Biochemist: The target is an SRPBCC family protein from Paenibacillus, possibly a single domain of it: MNISISIDIAAPKEMVFESYIRDSYVMEWSEFVVEYKFKEEEDRECIKRGVTYTRAEEYLGRFVDIQSEIMEYEPNRRVTVKGACEDWEVWTNFQLEQHEPGVMRVTLTHTREVVALWDRISSLVTRWVLRKQLKQELTRLKAFVERRYQNSLKPPEVPEPVEQAESGED

The starting nanobody, numbered sequentially along its chain, is: QVQLQESGGGLVQAGGSLRLSCAASGSTIANLAAGWYRQAPGKQREFVAISIKGAAYYAGSVKGRFTISRDNAKNTVYLQMNSLEPEDTAVYYCNVRTSDGAYWGQGTQVTVSA

A model of the two together, with the target as the first chain:
């Protein structure tokens, strides 16, 4: 099963890529990711091909540990992660390219082997659900990155005595 | 929309205890994943604890010392922190996860002196 989704993000490529690859940012925008667990903390700061980590996710009251390995890594352009959970693997390719001046196109490709013995209708429903979830996650990334970028363009402000930390995070 | 307000932070000596509270408004959080993250100066935000439907999951560094709990009648999530160590010093953030995204509080400072 191959699912490919694209979205356009109005931000510099470095900021888009960083927001996808750094676990501290992912935990801020993702609905599902709880934490990354690295065996070596140095790997958290030095992502490259061959780095492994466990990605803990929460989904409908269940906590799932996904064993993850960086299979391809090209800074500010692409990364491929192999994730393993029980008896199956998922390969996720994140590709970043310039669409227009000031606009980056993110393409996320999700590849999983489909079990041929299952009902074809069940497979179509599974594909539709996964596609919707991936698009929602990309939409969360877009909102996060574009908000980060717009905030970086603002001059430093004098602290506001009446405004609270509940800033308008959409 | 969910709005979150943390309280209960402060200064405490090593070995002491604190209880953090996160009051939610705008929507009930009873069926939502809610939890705590923390950020020490100069470090990245890190996971502490998360609760959903009576289940709880803890970071390895706090397991056995911290307990997450809820009061659904008050729409509030708690973090009981026992046996505090100086490395627990951080701003603690409440987090609620929804299908529309993650909501965060403004944080409450916890300082543990040696």
């Amino acid at each position: 099963m191959n699912i490919s989704i694209s979205i356009d993000i109005a931000a510099p490529k470095e900021m888009v890529f960083e927001s996808y690859i750094r676990d501290s940012y992912v935990m801020e925008w993702s609905e599902f990711v709880v934490e990354y667990k690295f065996k070596e903390e140095e790997d958290r700061e030095c992502i490259k091909r061959g780095v492994t980590y466990t990605r803990a996710e929460e989904y409908l009251g269940r906590f799932v540990d996904i064993q993850s390995e960086i299979m391809e890594y090209e800074p500010n352009r692409r990364v491929t992660v192999k994730g393993a959970c029980e008896d199956w693997e998922v390969w996720t390719n994140f590709q970043l390219e310039q669409h227009e001046p000031g606009v980056m196109r993110v393409t996320l490709t999700h590849t999983r082997e489909v079990v041929a013995l299952w009902d074809r209708i069940s497979s179509l429903v599974t594909r539709w659900v996964l596609r919707k979830q991936l698009k929602q996650e990309l939409t969360r990334l877009k909102a996060f990155v574009e908000r980060r970028y717009q905030n970086s363009l603002k001059p430093p402000e004098v602290p506001e005595p009446v405004e609270q930390a509940e800033s308008g995070e959409d | 929309q969910v709005q979150l307000q943390e309280s209960g932070g402060g200064l405490v000596q090593a070995g002491g205890s604190l209880r953090l509270s996160c009051a939610a408004s705008g929507s009930t959080i009873a069926n939502l994943a809610a939890g705590w993250y923390r950020q020490a100066p100069g470090k990245q935000r890190e996971f502490v604890a998360i609760s959903i439907k009576g289940a709880a999951y803890y970071a390895g560094s706090v397991k056995g010392r911290f307990t997450i709990s809820r009061d659904n009648a008050k729409n509030t999530v708690y973090l009981q922190m026992n046996s505090l160590e100086p490395e627990d010093t951080a701003v603690y953030y409440c987090n609620v996860r929804t299908s529309d995204g993650a909501y965060w509080g403004q944080g409450t400072q916890v300082t543990v002196s040696a």

How does it sit?

Structural biologist: Every structure and binding outcome here comes from prediction, not measurement. The binder's framework residues Tyr37, Phe47 and Trp104 lie against target Met27, Glu28, Val34 and Glu35. In CDR2, Ile50, Ile52 and Tyr57 gather around target Phe63. In CDR3, Arg97 hydrogen-bonds to the backbone of a target loop at Ser30, Glu31 and Val33.

Biochemist: Is p.Arg97Lys a favourable mutation?

Structural biologist: Yes, it is predicted to be, and it becomes the incumbent. Lysine keeps the hydrogen bond to target Val33 and gives up those to Ser30 and Glu31. Its slimmer tip may fit the loop more easily, though the contacts alone don't explain the gain.

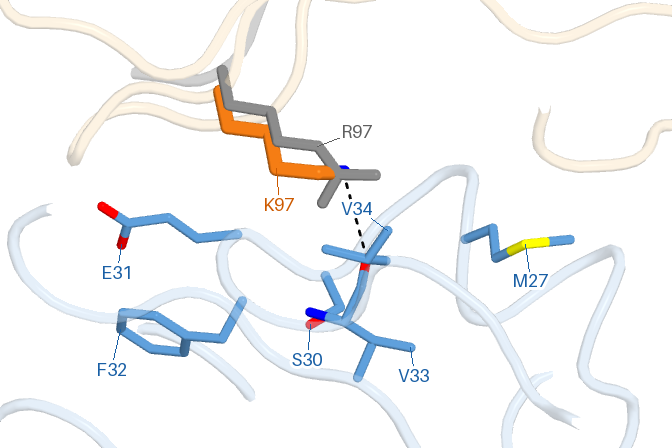
Position 97 in p.Arg97Lys, with the old side chain gray, the new one orange, and target residues including Ser30, Glu31 and Val33 blue. Throughout, dashed lines are the polar contacts of just the one model drawn; the description keeps to bonds found in a majority of the models.

Biochemist: How does binding shift, if at all, with p.Ala33Leu and p.Ala102Leu together?

Structural biologist: Predicted binding drops sharply. Ala33 in CDR1 only grazes target Glu58, and Ala102 in CDR3 grazes target Glu28 and Ser30. The leucine variant cannot be placed reliably. Crowding is plausible, but neither mutation can be singled out.

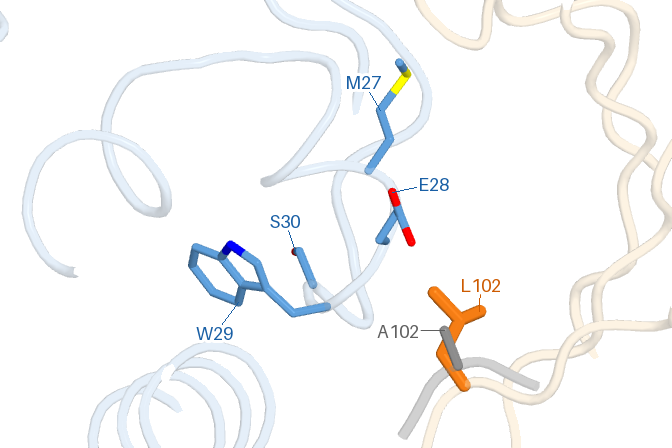
The p.Ala102Leu variant laid onto the earlier pose, beside target Met27, Glu28, Trp29 and Ser30.

Biochemist: How does p.Ile52Ser fare against the incumbent?

Structural biologist: Far better in the prediction, and it is carried forward. Isoleucine rests against target Glu58, Gly61 and Phe63, whereas serine hydrogen-bonds to Glu58 and the Gly61 backbone. Binder Lys53 now meets target Leu60 and Gly61, and binder Arg45 forms a salt bridge with target Glu28. A small polar side chain probably lets CDR2 settle closer.

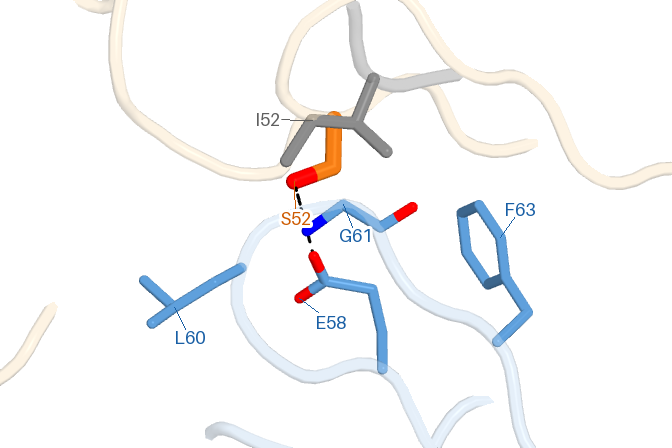
The p.Ile52Ser site with target Glu58, Leu60, Gly61 and Phe63.

Biochemist: Does the p.Tyr57Asp variant bind better or worse than the incumbent?

Structural biologist: Far worse, as modelled. The tyrosine lies on target Val34, Ala56 and Phe63 and hydrogen-bonds to Glu35, Lys37 and Asp65. With aspartate the pose shifts, position 57 meets target Leu60 instead, and binder Gln44 and Arg45 lose contacts. Repulsion from target Glu35 and Asp65 is a likely cause.

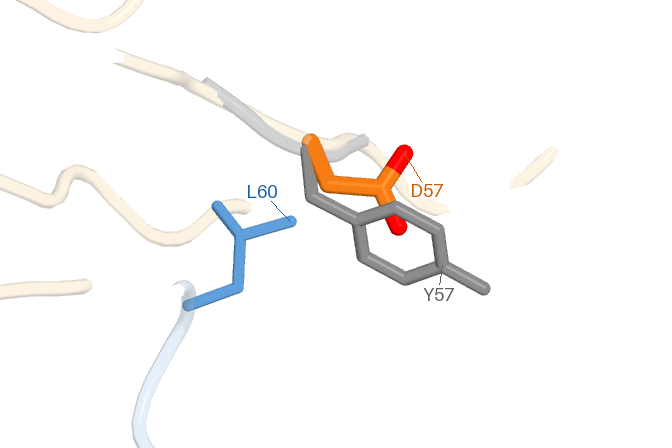
The p.Tyr57Asp site near target Leu60, with the old binder laid onto the new pose.

Biochemist: Is p.Ile50Arg favourable?

Structural biologist: It is predicted to be neutral, so isoleucine stays. Arginine keeps the packing on target Val34 and Phe63, adding a salt bridge to Glu58 and a hydrogen bond to the Glu31 backbone. Binder Lys97 gains hydrogen bonds, while Arg45 loses its salt bridge. The cost of partly burying a charge may offset the new bonds.

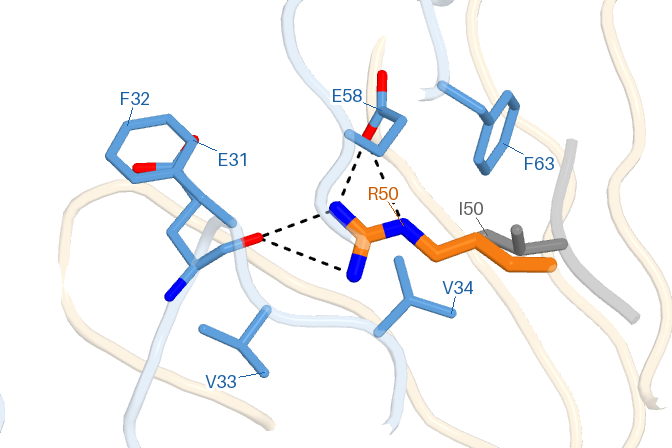
The p.Ile50Arg site with target Glu31, Val34, Glu58 and Phe63.

Biochemist: Which way does binding move with p.Ser52Val?

Structural biologist: Downward, by prediction. Valine packs against target Glu58, Gly61 and Phe63, much as isoleucine does, but cannot make serine's hydrogen bonds. The contacts that binder Lys53 and Arg45 gain alongside serine also disappear.

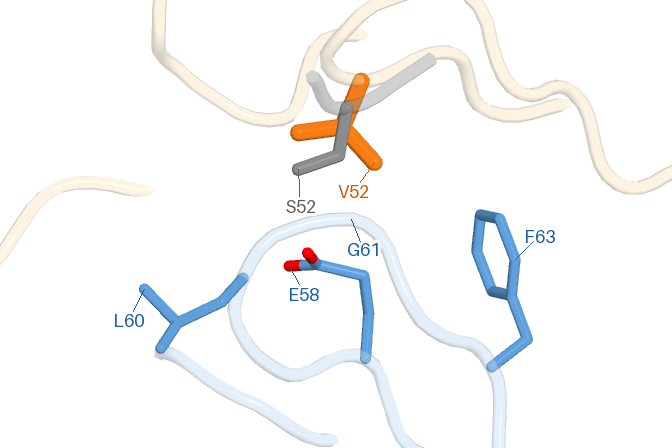
The p.Ser52Val site with target Glu58, Leu60, Gly61 and Phe63.

Biochemist: How does the pair p.Lys97Arg and p.Gly101Val fare?

Structural biologist: Far worse in the model. Lys97 rests on target Glu31 in the incumbent, while arginine hydrogen-bonds to the backbone of Glu31 and Val33. Position 101 only skims target Arg140 either way. The first round suggests arginine contributes, and losing glycine's flexibility could strain CDR3, but their shares are unknown.

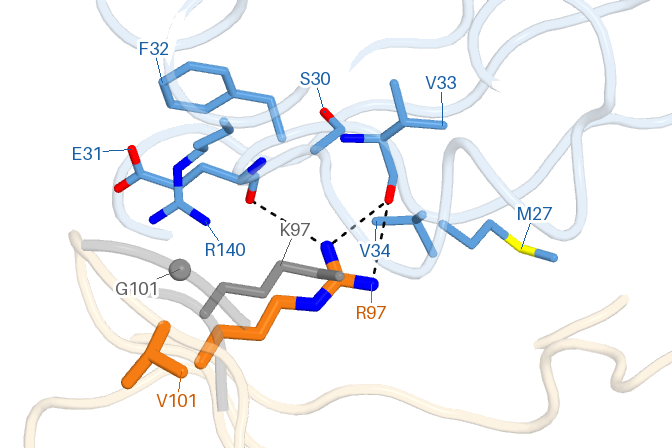
The p.Lys97Arg and p.Gly101Val sites with target Glu31, Val33 and Arg140.

Biochemist: Is binding better or worse with p.Ala33Val?

Structural biologist: Predicted binding is worse. Both side chains make only glancing contact with target Glu58, so the contacts offer no explanation. A branched residue may be awkward within the binder itself.

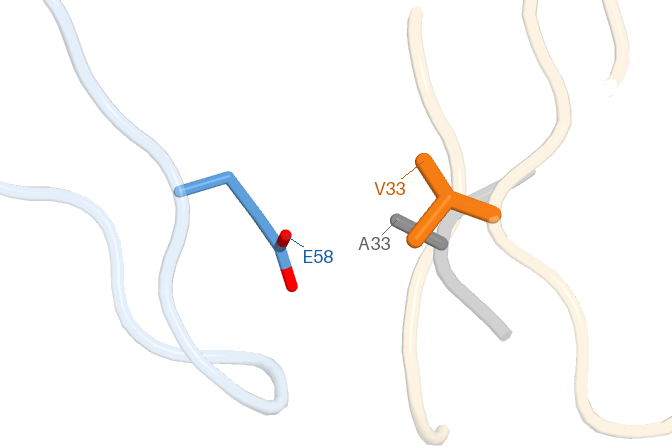
The p.Ala33Val site beside target Glu58.

Biochemist: Are p.Tyr57Arg and p.Asp100Leu favourable together?

Structural biologist: Yes, the prediction favours them, and both enter the incumbent. Arginine trades tyrosine's hydrogen bonds and broader packing for salt bridges with target Glu35 and Asp65. It still touches Phe63, though it sits near the like charge of target Lys37. Position 100 in CDR3 just brushes target Arg140 before and after, and binder Arg45 loses its salt bridge. Charge pairing at 57 may help, but neither mutation can take the credit alone.

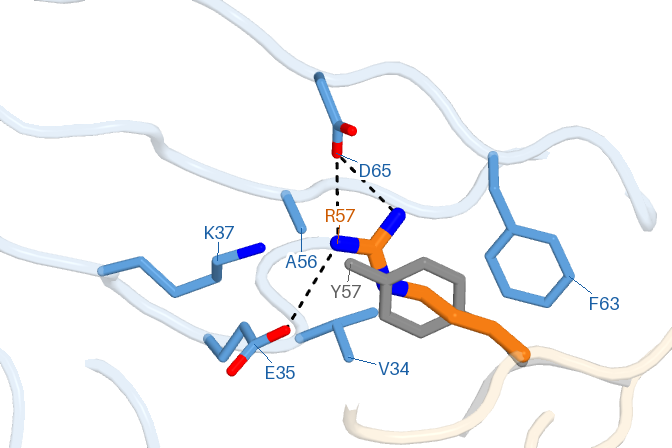
The p.Tyr57Arg site with target Glu35, Lys37, Phe63 and Asp65.

Biochemist: Does binding shift with p.Arg57Ala?

Structural biologist: Predicted binding stays about level, and arginine is retained. Alanine still touches target Phe63, and binder Tyr37 gains contact with target Met27. The lost salt bridges therefore seem dispensable, perhaps because repulsion from target Lys37 goes with them.

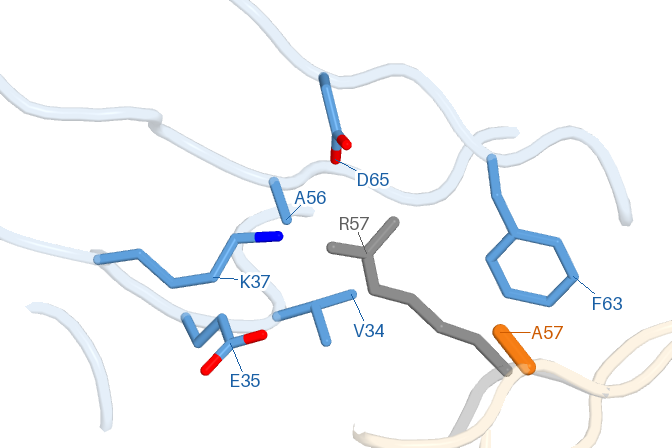
The p.Arg57Ala site with target Glu35, Lys37, Phe63 and Asp65.

Biochemist: How does p.Ile50Leu compare with the incumbent?

Structural biologist: It fares about equally in the model and is not adopted. Leucine covers target Val34 and Phe63 as isoleucine does, and also reaches Glu58. This hydrophobic patch appears to accept different shapes.

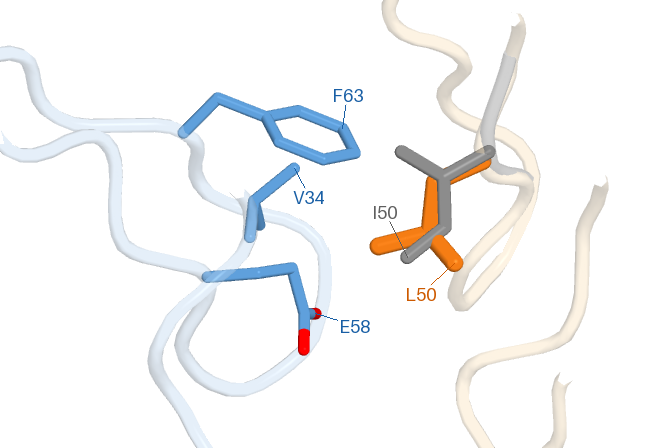
The p.Ile50Leu site with target Val34, Glu58 and Phe63.

Biochemist: Does p.Lys53Arg leave the nanobody holding the target more tightly or less?

Structural biologist: Neither, by prediction, so lysine stays. Both long, positive side chains lie along target Leu60 and Gly61. Binder Tyr37 and Arg45 pick up contacts with target Met27 and Glu28, without evident benefit.

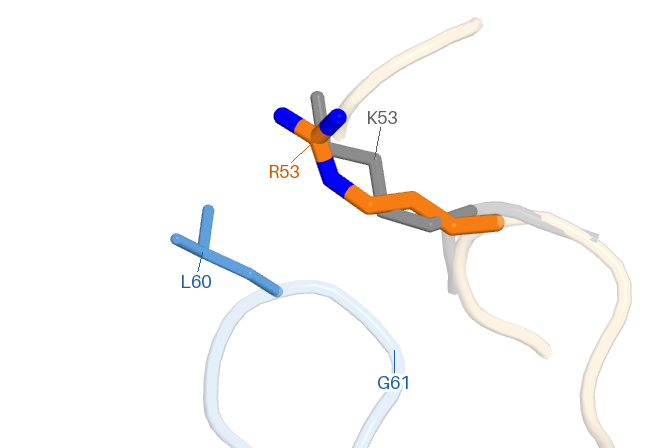
The p.Lys53Arg site with target Leu60 and Gly61.

Biochemist: Is p.Lys97Asn a favourable change?

Structural biologist: No, it is predicted to be strongly unfavourable. Lysine lies against target Glu31 and hydrogen-bonds to the Val33 backbone, while asparagine scarcely reaches Ser30 and Glu31. Binder Ala102 and Trp104 also lose their hydrogen bonds to target Glu28. Lysine's length and charge probably help anchor CDR3 on this acidic stretch.

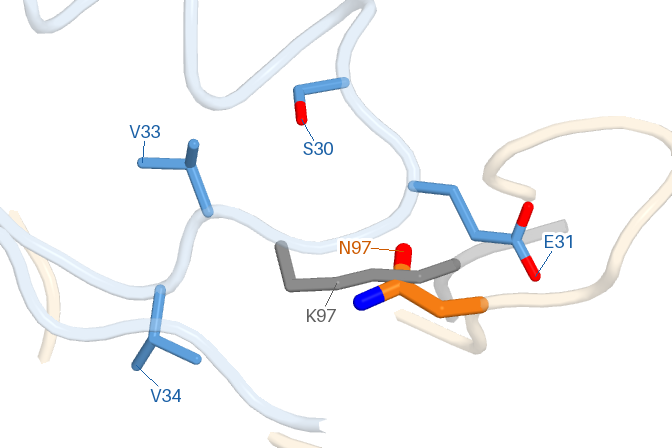
The p.Lys97Asn site with target Ser30, Glu31, Val33 and Val34.

Biochemist: How does binding respond to p.Lys53Ser?

Structural biologist: Computed binding hardly moves, and the incumbent stands. Serine gives up most of lysine's contact with target Leu60 and Gly61. That suggests this packing contributes little, and that the benefit of Ser52 does not depend on it.

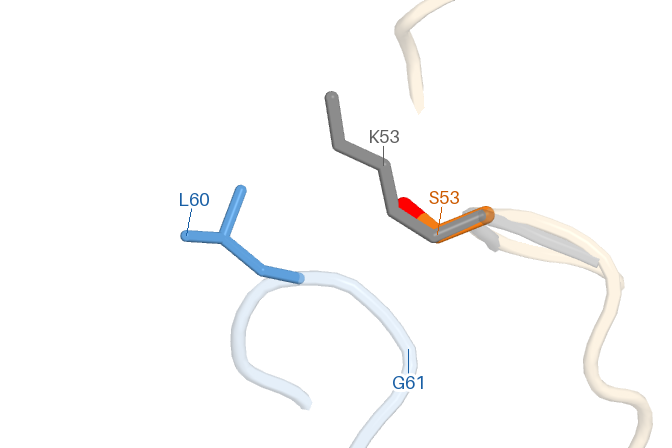
The p.Lys53Ser site with target Leu60 and Gly61.

Biochemist: How does p.Ser52Ile fare in this background?

Structural biologist: Worse, according to the model. Isoleucine touches target Glu58 and Gly61 without serine's hydrogen bonds, and binder Lys53 loses contact with target Leu60. As with valine, a branched nonpolar group seems poorly matched to these polar partners.

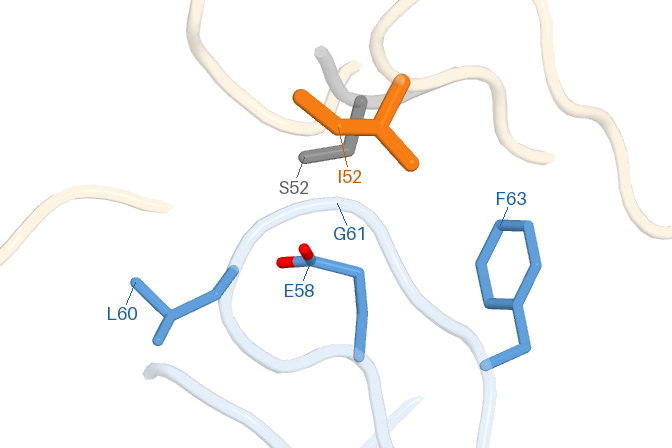
The p.Ser52Ile site with target Glu58, Leu60, Gly61 and Phe63.

Biochemist: Is binding better or worse with p.Ser99Leu?

Structural biologist: It is expected to be worse. Position 99 keeps its backbone hydrogen bond to target Arg140, but binder Ala102 and Trp104 lose theirs to target Glu28. Binder Tyr37 and Gln44 gain some packing, apparently not enough. The larger side chain may disturb how CDR3 lies.

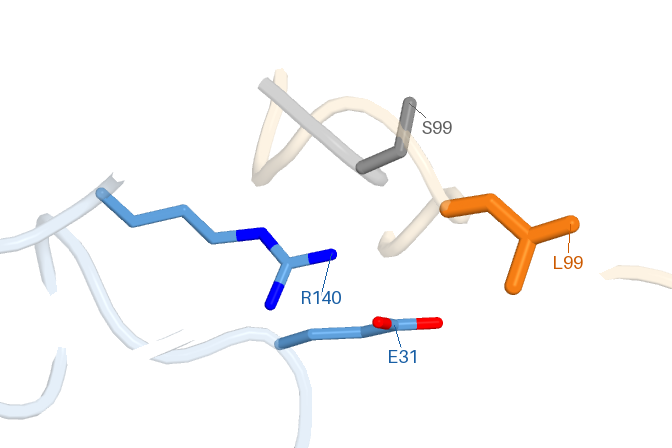
The p.Ser99Leu site with target Glu31 and Arg140.

Biochemist: Which design comes out best overall?

Structural biologist: The one carrying p.Ile52Ser, p.Tyr57Arg, p.Arg97Lys and p.Asp100Leu. It is predicted to bind far better than the start, with a confidently modelled interface: QVQLQESGGGLVQAGGSLRLSCAASGSTIANLAAGWYRQAPGKQREFVAISSKGAARYAGSVKGRFTISRDNAKNTVYLQMNSLEPEDTAVYYCNVKTSLGAYWGQGTQVTVSA

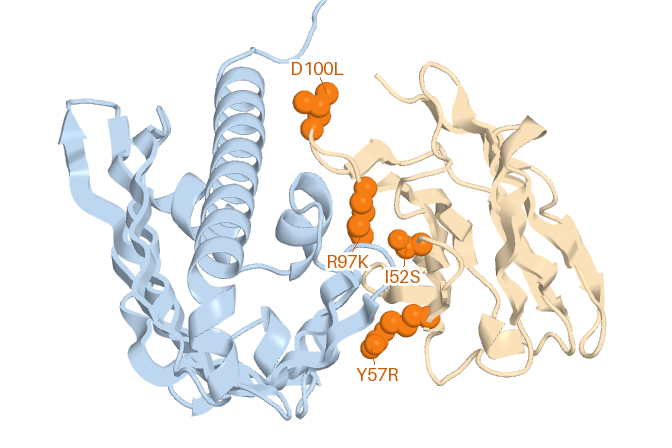
The whole final complex, with the target pale blue, the binder pale orange, and side chains that differ from the start as orange spheres.

Biochemist: So what does this target want from a binder?

Structural biologist: The predictions favour a small hydrogen-bonding serine at binder position 52, facing target Glu58 and Gly61, and lysine at 97, reaching the Glu31 to Val33 loop. Binder Tyr37, Phe47 and Ile50 cover the region around target Val34, while Ala102 and Trp104 hold target Glu28.

Position 50 accepts isoleucine, leucine or arginine, all of which pack on target Val34 and Phe63, and position 53 is permissive. With Leu100 present, arginine and alanine serve about equally at 57, so extra salt bridges need not improve predicted binding.

The predictions disfavour aspartate at 57, branched hydrophobic residues at 52, asparagine or arginine at 97, valine at 33 and leucine at 99. Added bulk at 101 or 102 is suspect too, though it appears only alongside other mutations.